# Reading a minibinder interface on neuronal calcium sensor 2-like

The surface covered by this binder is a mostly helical stretch of aromatic and aliphatic side chains, bordered by charged and polar ones. It belongs to neuronal calcium sensor 2-like from Eurotatoria, and the 76-residue minibinder meets it mainly through the first of its three helices.

Target sequence: MGAKKSKETSSHPKKSDPAELTQEEIQLLLQNTHFNQKQIEEWHSGFIKDCPKGKLDKKKFIDVYKQFYPHGKADKFCGHVFKTFDTDGSGEIDFVEFLIAISVTSQGDIKDKLRMAFNMYDIDKNGRIDKKEMEKIIEAIYDLLGEENRKGENSPPRRVLKIMAKLDKNNDGSLSPDEFINGCLNDEILRHLLAPNAC

Starting binder sequence: DEEEREREEFFRLYLLFFAARQLRRYFKALGEPPEELERRIEELLSEAAEFLRRSSSEDARELIRAEMAALRRAGQ

Computed backbone of the complex, before any changes:
């Protein structure tokens, strides 16, 4: 797919009330989500009521998970999930970022869901997943699951070595988006391990 | 007011479904879900069913019904 940049530039100088959902934002969401305008407005109303400043922060995001898992073992995992929503690295998620991510995780095709999983592993957001990044995510998943067996073949470094051996086709010690996505498309066991939301 | 409360409830329920579906998929893929997680999911489904009976918004109901179905599928 060819890259097209000029469609995103907009001379949209306007007075925005932070609580207002602009027509430009509605059109952007209609184009980039599976939601209709009424659903977008319902989402926005609820979002602003819970986040009056128009931004969702990491602590509020984690509090949702704690309602299912109150012992704090999900904090690292939730932080990584939060970063996949926070595309500009600001530490907060605006409404447009939020709803696009919800649409992808809910109704996106398998490649879109795998791209989102890739973004979770790409902690540095440099477009590649290195071994240390993958280890951090696997450790966060182990914390989430309460995994006590972290030695030997099941240790995060050993799991990462096996994963890289399967996926790092050019042996440069990191994974491109294509290597990760194609690897998960072609290996169901690996897909369930690395990207269960794409199953 | 009542409409404001309903929209706040809708948003919170949806976030809970997002988290529940994700957690259930990870546990199913990598182990067995804890009984506590499954009990909390049952409570969420019951709460959502009550929201569906009380809500005046067909769009909110449609979205919640879709999430309930997706969460049930994540348990398979």

Every structure and binding outcome here is computed rather than measured. Each design makes one mutation in the running best, which at first is the starting binder.

## Design 1: Tyr14Phe

In which direction does Tyr14Phe shift affinity for the target?

Result: Upward; predicted affinity rises, and this becomes the running best. Both rings lie against target Trp43 and Ile102 from the first helix, and binder Tyr26 now also reaches target Leu144. The hydroxyl has no evident partner, so this nonpolar patch probably prefers a ring without it.

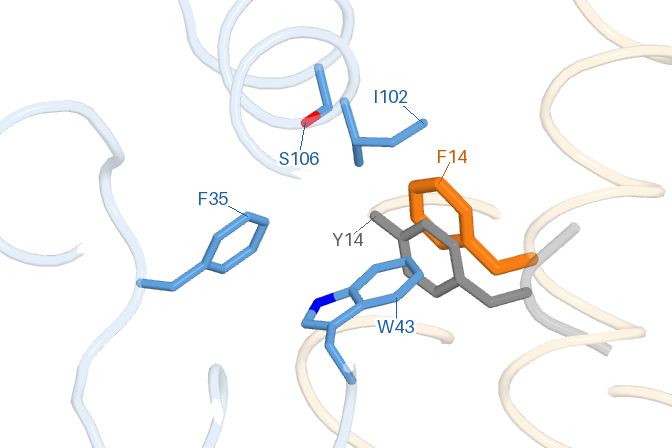
Tyr14Phe, with the old side chain in gray, the new one in orange, and target residues including Trp43 and Ile102 in blue. Only one of the repeated predictions is pictured each time, with dashes for its possible hydrogen bonds; a bond that most other predictions lack is treated as absent in the text.

## Design 2: Gln22Arg

Is the binder worse after Gln22Arg than the running best is?

Result: Yes, it is predicted to bind far worse. Binder Gln22, on the first helix, hydrogen-bonds to target Tyr65. The arginine variant cannot be placed reliably, so it is only an inference that a long, charged side chain fits poorly here.

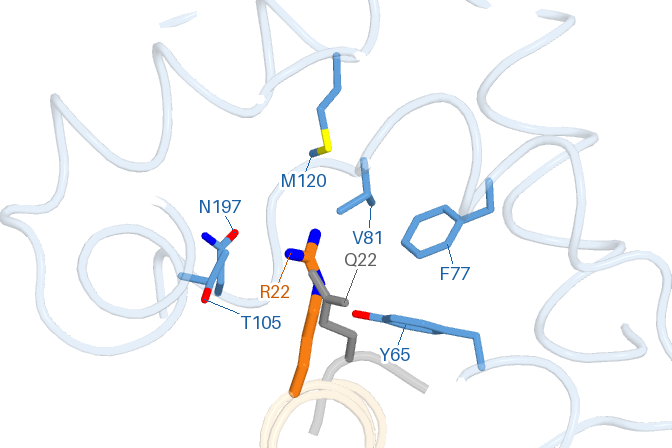
Gln22Arg among target Tyr65, Phe77, Val81 and Asn197.

## Design 3: Arg25Gln

Judge the Arg25Gln variant: does binding drop?

Result: No, modelled binding holds steady, and Arg25 stays. Glutamine keeps this first-helix position against target Pro196 and adds packing and a hydrogen bond with target His192. Binder Glu67 also gains a hydrogen bond to target Ser106, yet these additions bring no clear advantage.

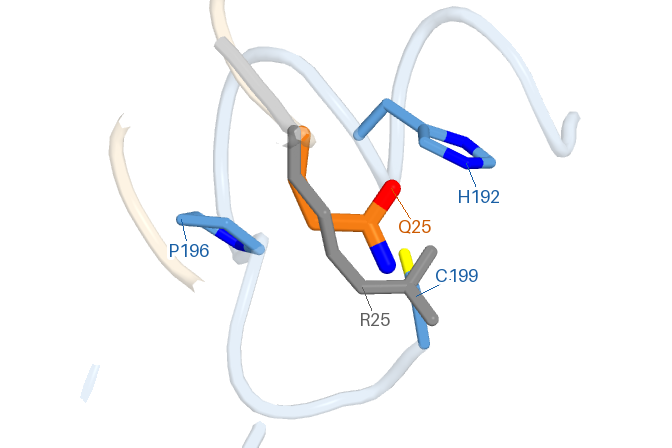
Arg25Gln beside target His192, Pro196 and Cys199.

## Design 4: Gln22Trp

Is there any binding penalty from Gln22Trp?

Result: Yes, a large predicted penalty. Tryptophan touches target Tyr65, Phe77, Val81 and Asn197 but gives up glutamine's hydrogen bond to Tyr65, and binder Tyr26 loses target Leu144. Broader packing apparently cannot replace the polar fit.

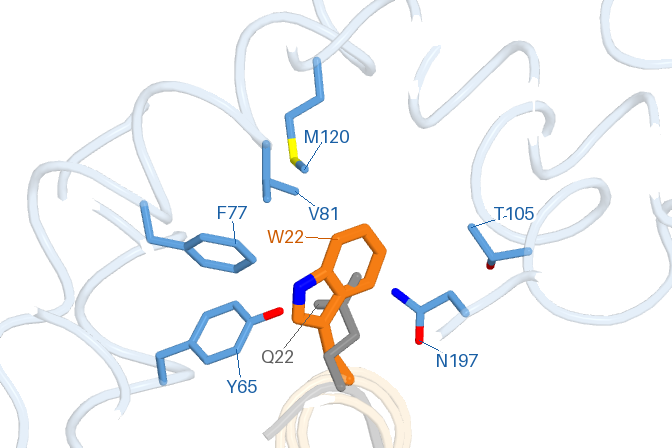
Gln22Trp with target Tyr65, Phe77, Val81 and Asn197.

## Design 5: Gln22Tyr

Which way does Gln22Tyr move affinity?

Result: Downward; computed affinity falls sharply. Tyrosine rests against target Phe77 and Asn197, and binder Asp59 gains a hydrogen bond to target Gln39, but the bond to target Tyr65 is gone. The rigid ring probably cannot put its hydroxyl where glutamine puts its amide.

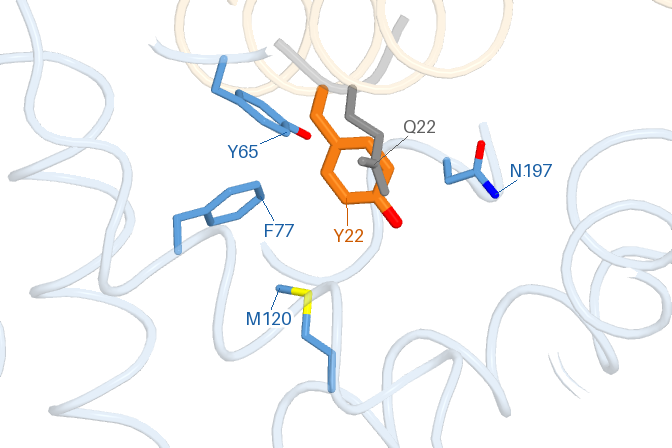
Gln22Tyr near target Tyr65, Phe77 and Asn197.

## Design 6: Arg40Tyr

Does Arg40Tyr make a worse binder than the running best?

Result: Yes, it is expected to bind much worse. Binder Arg40 leans on target Phe68 from the second helix. No dependable arrangement emerges for the tyrosine variant, so contacts cannot explain the loss.

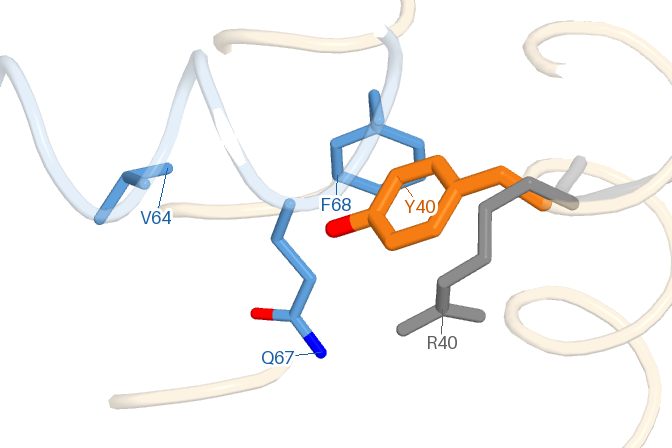
Arg40Tyr, laid onto the earlier design's pose, with target Val64, Gln67 and Phe68.

## Design 7: Leu23Trp

Consider the Leu23Trp variant: does binding drop?

Result: Yes, predicted binding drops. Leucine, on the first helix, contacts target Tyr65, Phe68 and Leu144. Tryptophan keeps these, adds target Tyr69 and Leu145, and hydrogen-bonds to the Leu144 backbone. The contacts alone do not account for the decline, though the bulky ring may strain the fit.

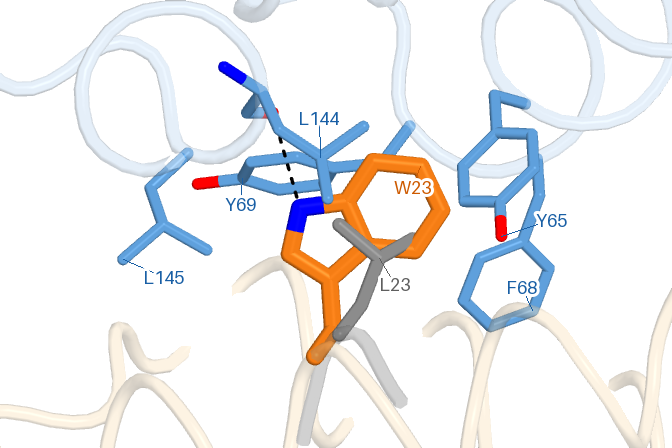
Leu23Trp among target Tyr65, Phe68, Tyr69, Leu144 and Leu145.

## Design 8: Leu16Arg

Does Leu16Arg carry a binding penalty?

Result: None; it brings a predicted bonus and joins Tyr14Phe in the running best. Leucine at this first-helix position touches target Gln67 and Phe68, while arginine keeps only Phe68. Nearby, binder Arg12 recovers the salt bridge to target Asp50 seen in the starting binder, although a few other contacts disappear. Arginine makes no salt bridge itself, so the benefit may be indirect.

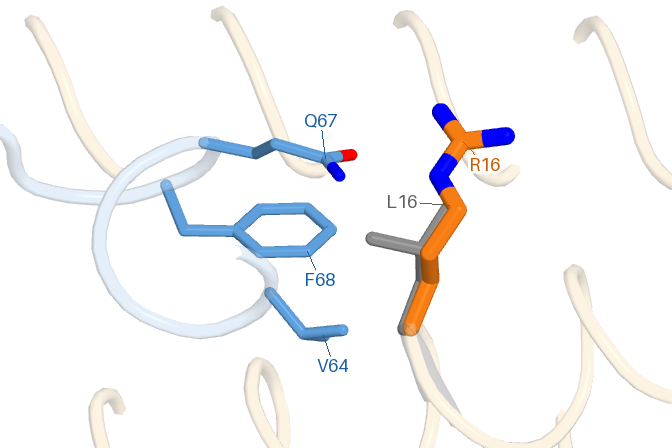
Leu16Arg beside target Val64, Gln67 and Phe68.

## Design 9: Tyr26Leu

In which direction does Tyr26Leu shift affinity?

Result: Upward; affinity is expected to rise, and the running best now carries Tyr14Phe/Leu16Arg/Tyr26Leu. Late in the first helix, leucine retains target Phe77, Ile141, Leu145 and Pro196 and trades Leu144 for Leu193. Binder Phe18 also gains target Val81. A smaller, wholly nonpolar side chain may let the helix settle better into this hydrophobic pocket.

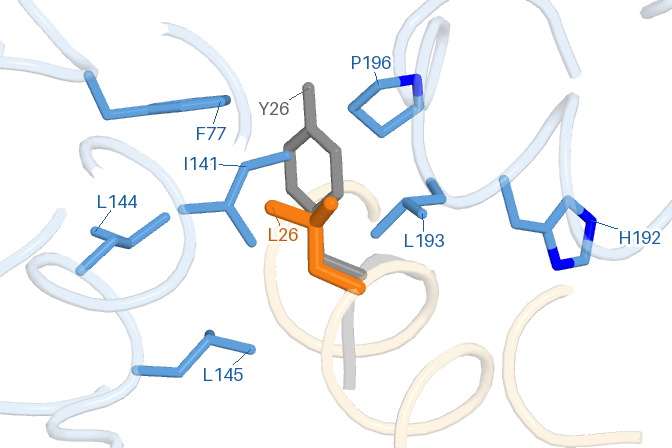
Tyr26Leu among target Phe77, Ile141, Leu145, Leu193 and Pro196.

## Design 10: Phe27Tyr

Is the binder worse after Phe27Tyr than the running best is?

Result: Yes, it binds worse in the prediction. Phenylalanine, next along the helix, touches target Tyr69 and Leu145. Tyrosine keeps Leu145 and hydrogen-bonds to its backbone but loses Tyr69, suggesting that the aromatic contact is worth more than the new bond.

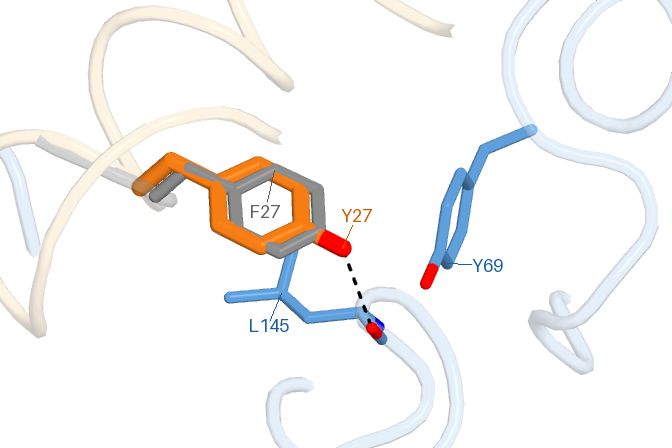
Phe27Tyr with target Tyr69 and Leu145.

## Design 11: Ala20Ile

Judge the Ala20Ile variant: does binding fall?

Result: Yes, computed binding falls. Either side chain meets only target Phe68 from the first helix. The contacts offer no explanation, but there may be too little room for branched isoleucine.

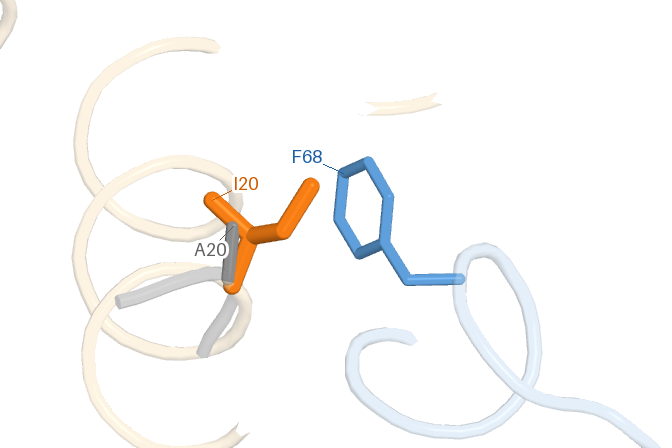
Ala20Ile next to target Phe68.

## Design 12: Leu30Phe

Is there any binding penalty from Leu30Phe?

Result: None is predicted, and no bonus either, so Leu30 stays. At the end of the first helix, leucine contacts target Tyr142 and Leu193. Phenylalanine additionally reaches target Ile141, Leu145 and Arg159, but leucine seems to supply enough nonpolar surface already.

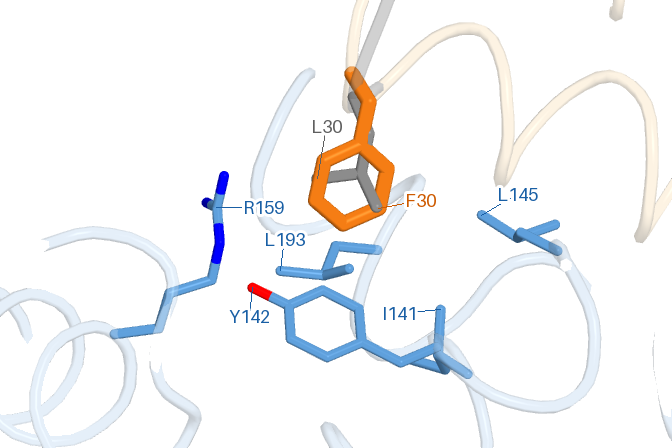
Leu30Phe among target Ile141, Tyr142, Leu145, Arg159 and Leu193.

## Design 13: Phe18Tyr

Which way does Phe18Tyr move affinity?

Result: Neither way; predicted affinity is about the same, and Phe18 stays. Midway along the first helix, tyrosine gives up target Val81 and Phe85 while adding a hydrogen bond to target Asn197, which both rings touch. The polar gain may offset the lost packing.

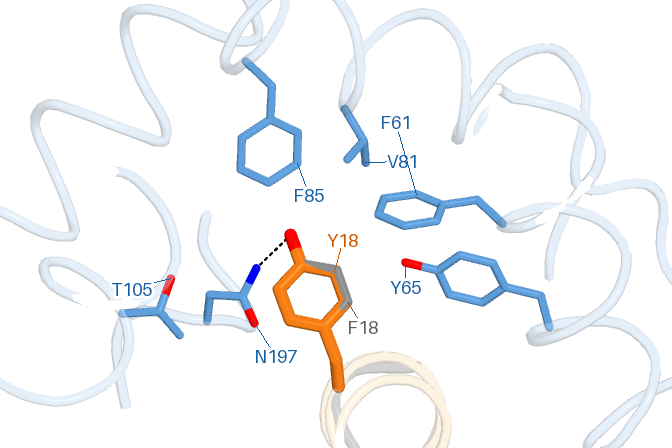
Phe18Tyr near target Val81, Phe85 and Asn197.

## Design 14: Gln22Ile

Does Gln22Ile make a worse binder than the running best?

Result: Yes, modelled binding is far worse. In the running best, glutamine hydrogen-bonds to both target Tyr65 and Asn197. Isoleucine still touches them but can bond to neither, and binder Arg25 loses its hydrogen bond to the backbone of target Cys199. Leaving these polar groups unpaired is a likely cost.

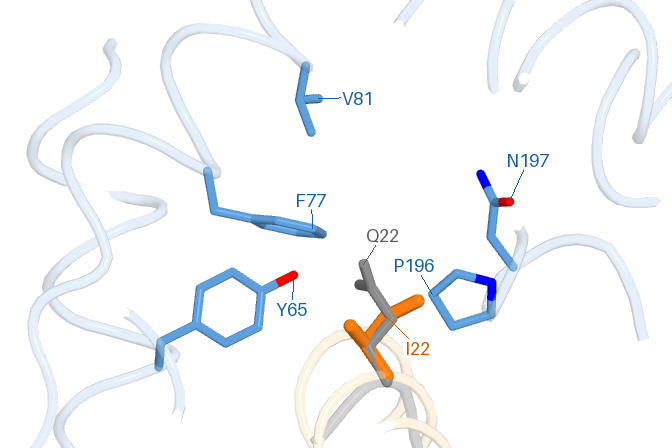
Gln22Ile with target Tyr65, Phe77, Pro196 and Asn197.

## Design 15: Phe11Arg

Consider the Phe11Arg variant: does binding drop?

Result: Yes, predicted binding drops steeply. Early in the first helix, phenylalanine nestles among target Trp43, Gly46, Phe47, Asp50 and Phe98. The variant's placement is too uncertain to read contacts from, but a charge is probably unwelcome in this largely aromatic pocket.

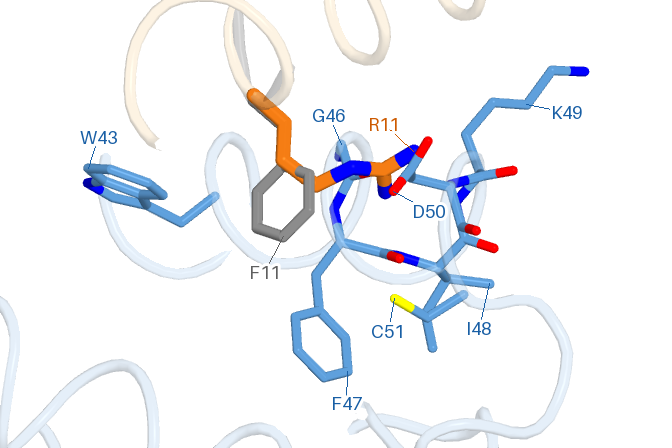
Phe11Arg, laid onto the earlier design's pose, with target Trp43, Gly46, Phe47 and Asp50.

## Design 16: Phe11His

Does Phe11His carry a binding penalty?

Result: Yes, a penalty is predicted. Histidine keeps most of phenylalanine's neighbors and hydrogen-bonds to target Asp50, but loses target Trp43. The smaller, more polar ring seems to fill the pocket only partly.

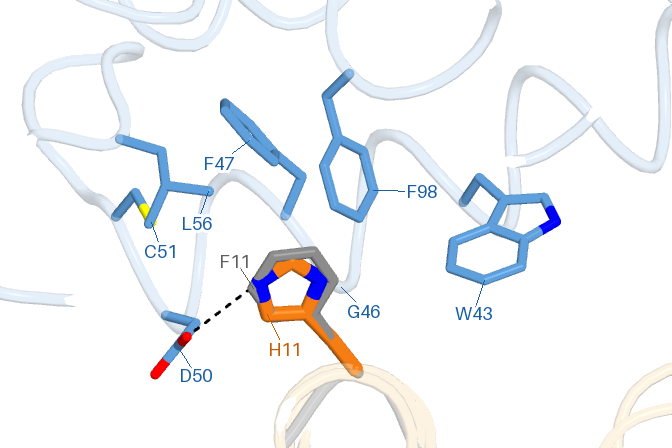
Phe11His among target Trp43, Phe47, Asp50 and Phe98.

## The overall best and what the target favors

The best design is Design 9, carrying Tyr14Phe/Leu16Arg/Tyr26Leu. It is predicted to bind far better than the starting binder, and its interface is modelled with confidence.

Final binder sequence: DEEEREREEFFRLFLRFFAARQLRRLFKALGEPPEELERRIEELLSEAAEFLRRSSSEDARELIRAEMAALRRAGQ

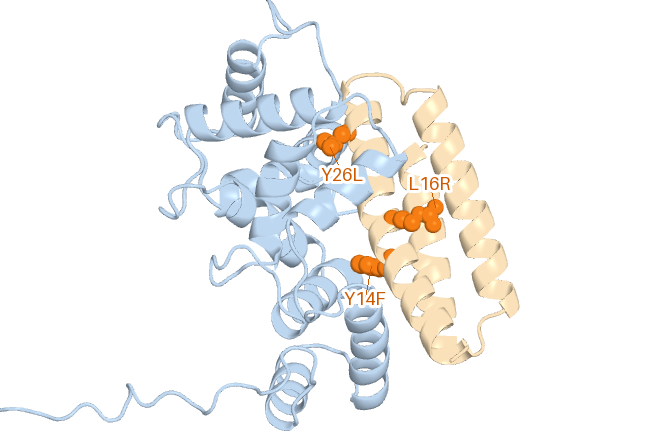
The whole final complex, with the target in pale blue, the binder in pale orange, and the Tyr14Phe/Leu16Arg/Tyr26Leu side chains as orange spheres.

The predictions favor a first helix with a closely fitted hydrophobic face. On the binder, that means phenylalanine at 11 and 14 against target Trp43, phenylalanine at 27 against target Tyr69, leucine at 23 and 26, and a small alanine at 20. There is more freedom at binder positions 18 (phenylalanine or tyrosine), 25 (arginine or glutamine) and 30 (leucine or phenylalanine).

Within that face, the predictions strongly favor binder Gln22, whose amide pairs with target Tyr65 and Asn197; the charged, aromatic and aliphatic replacements tried all fare far worse. Beside target Phe68, they prefer arginine to leucine at binder position 16 and to tyrosine at 40.

They argue against charge or polarity at binder position 11, extra bulk at 20 and 23, and a ring hydroxyl at 14 or 27. Added contacts or hydrogen bonds do not by themselves improve predicted binding: each side chain needs the size and polarity that suit its own patch of the target.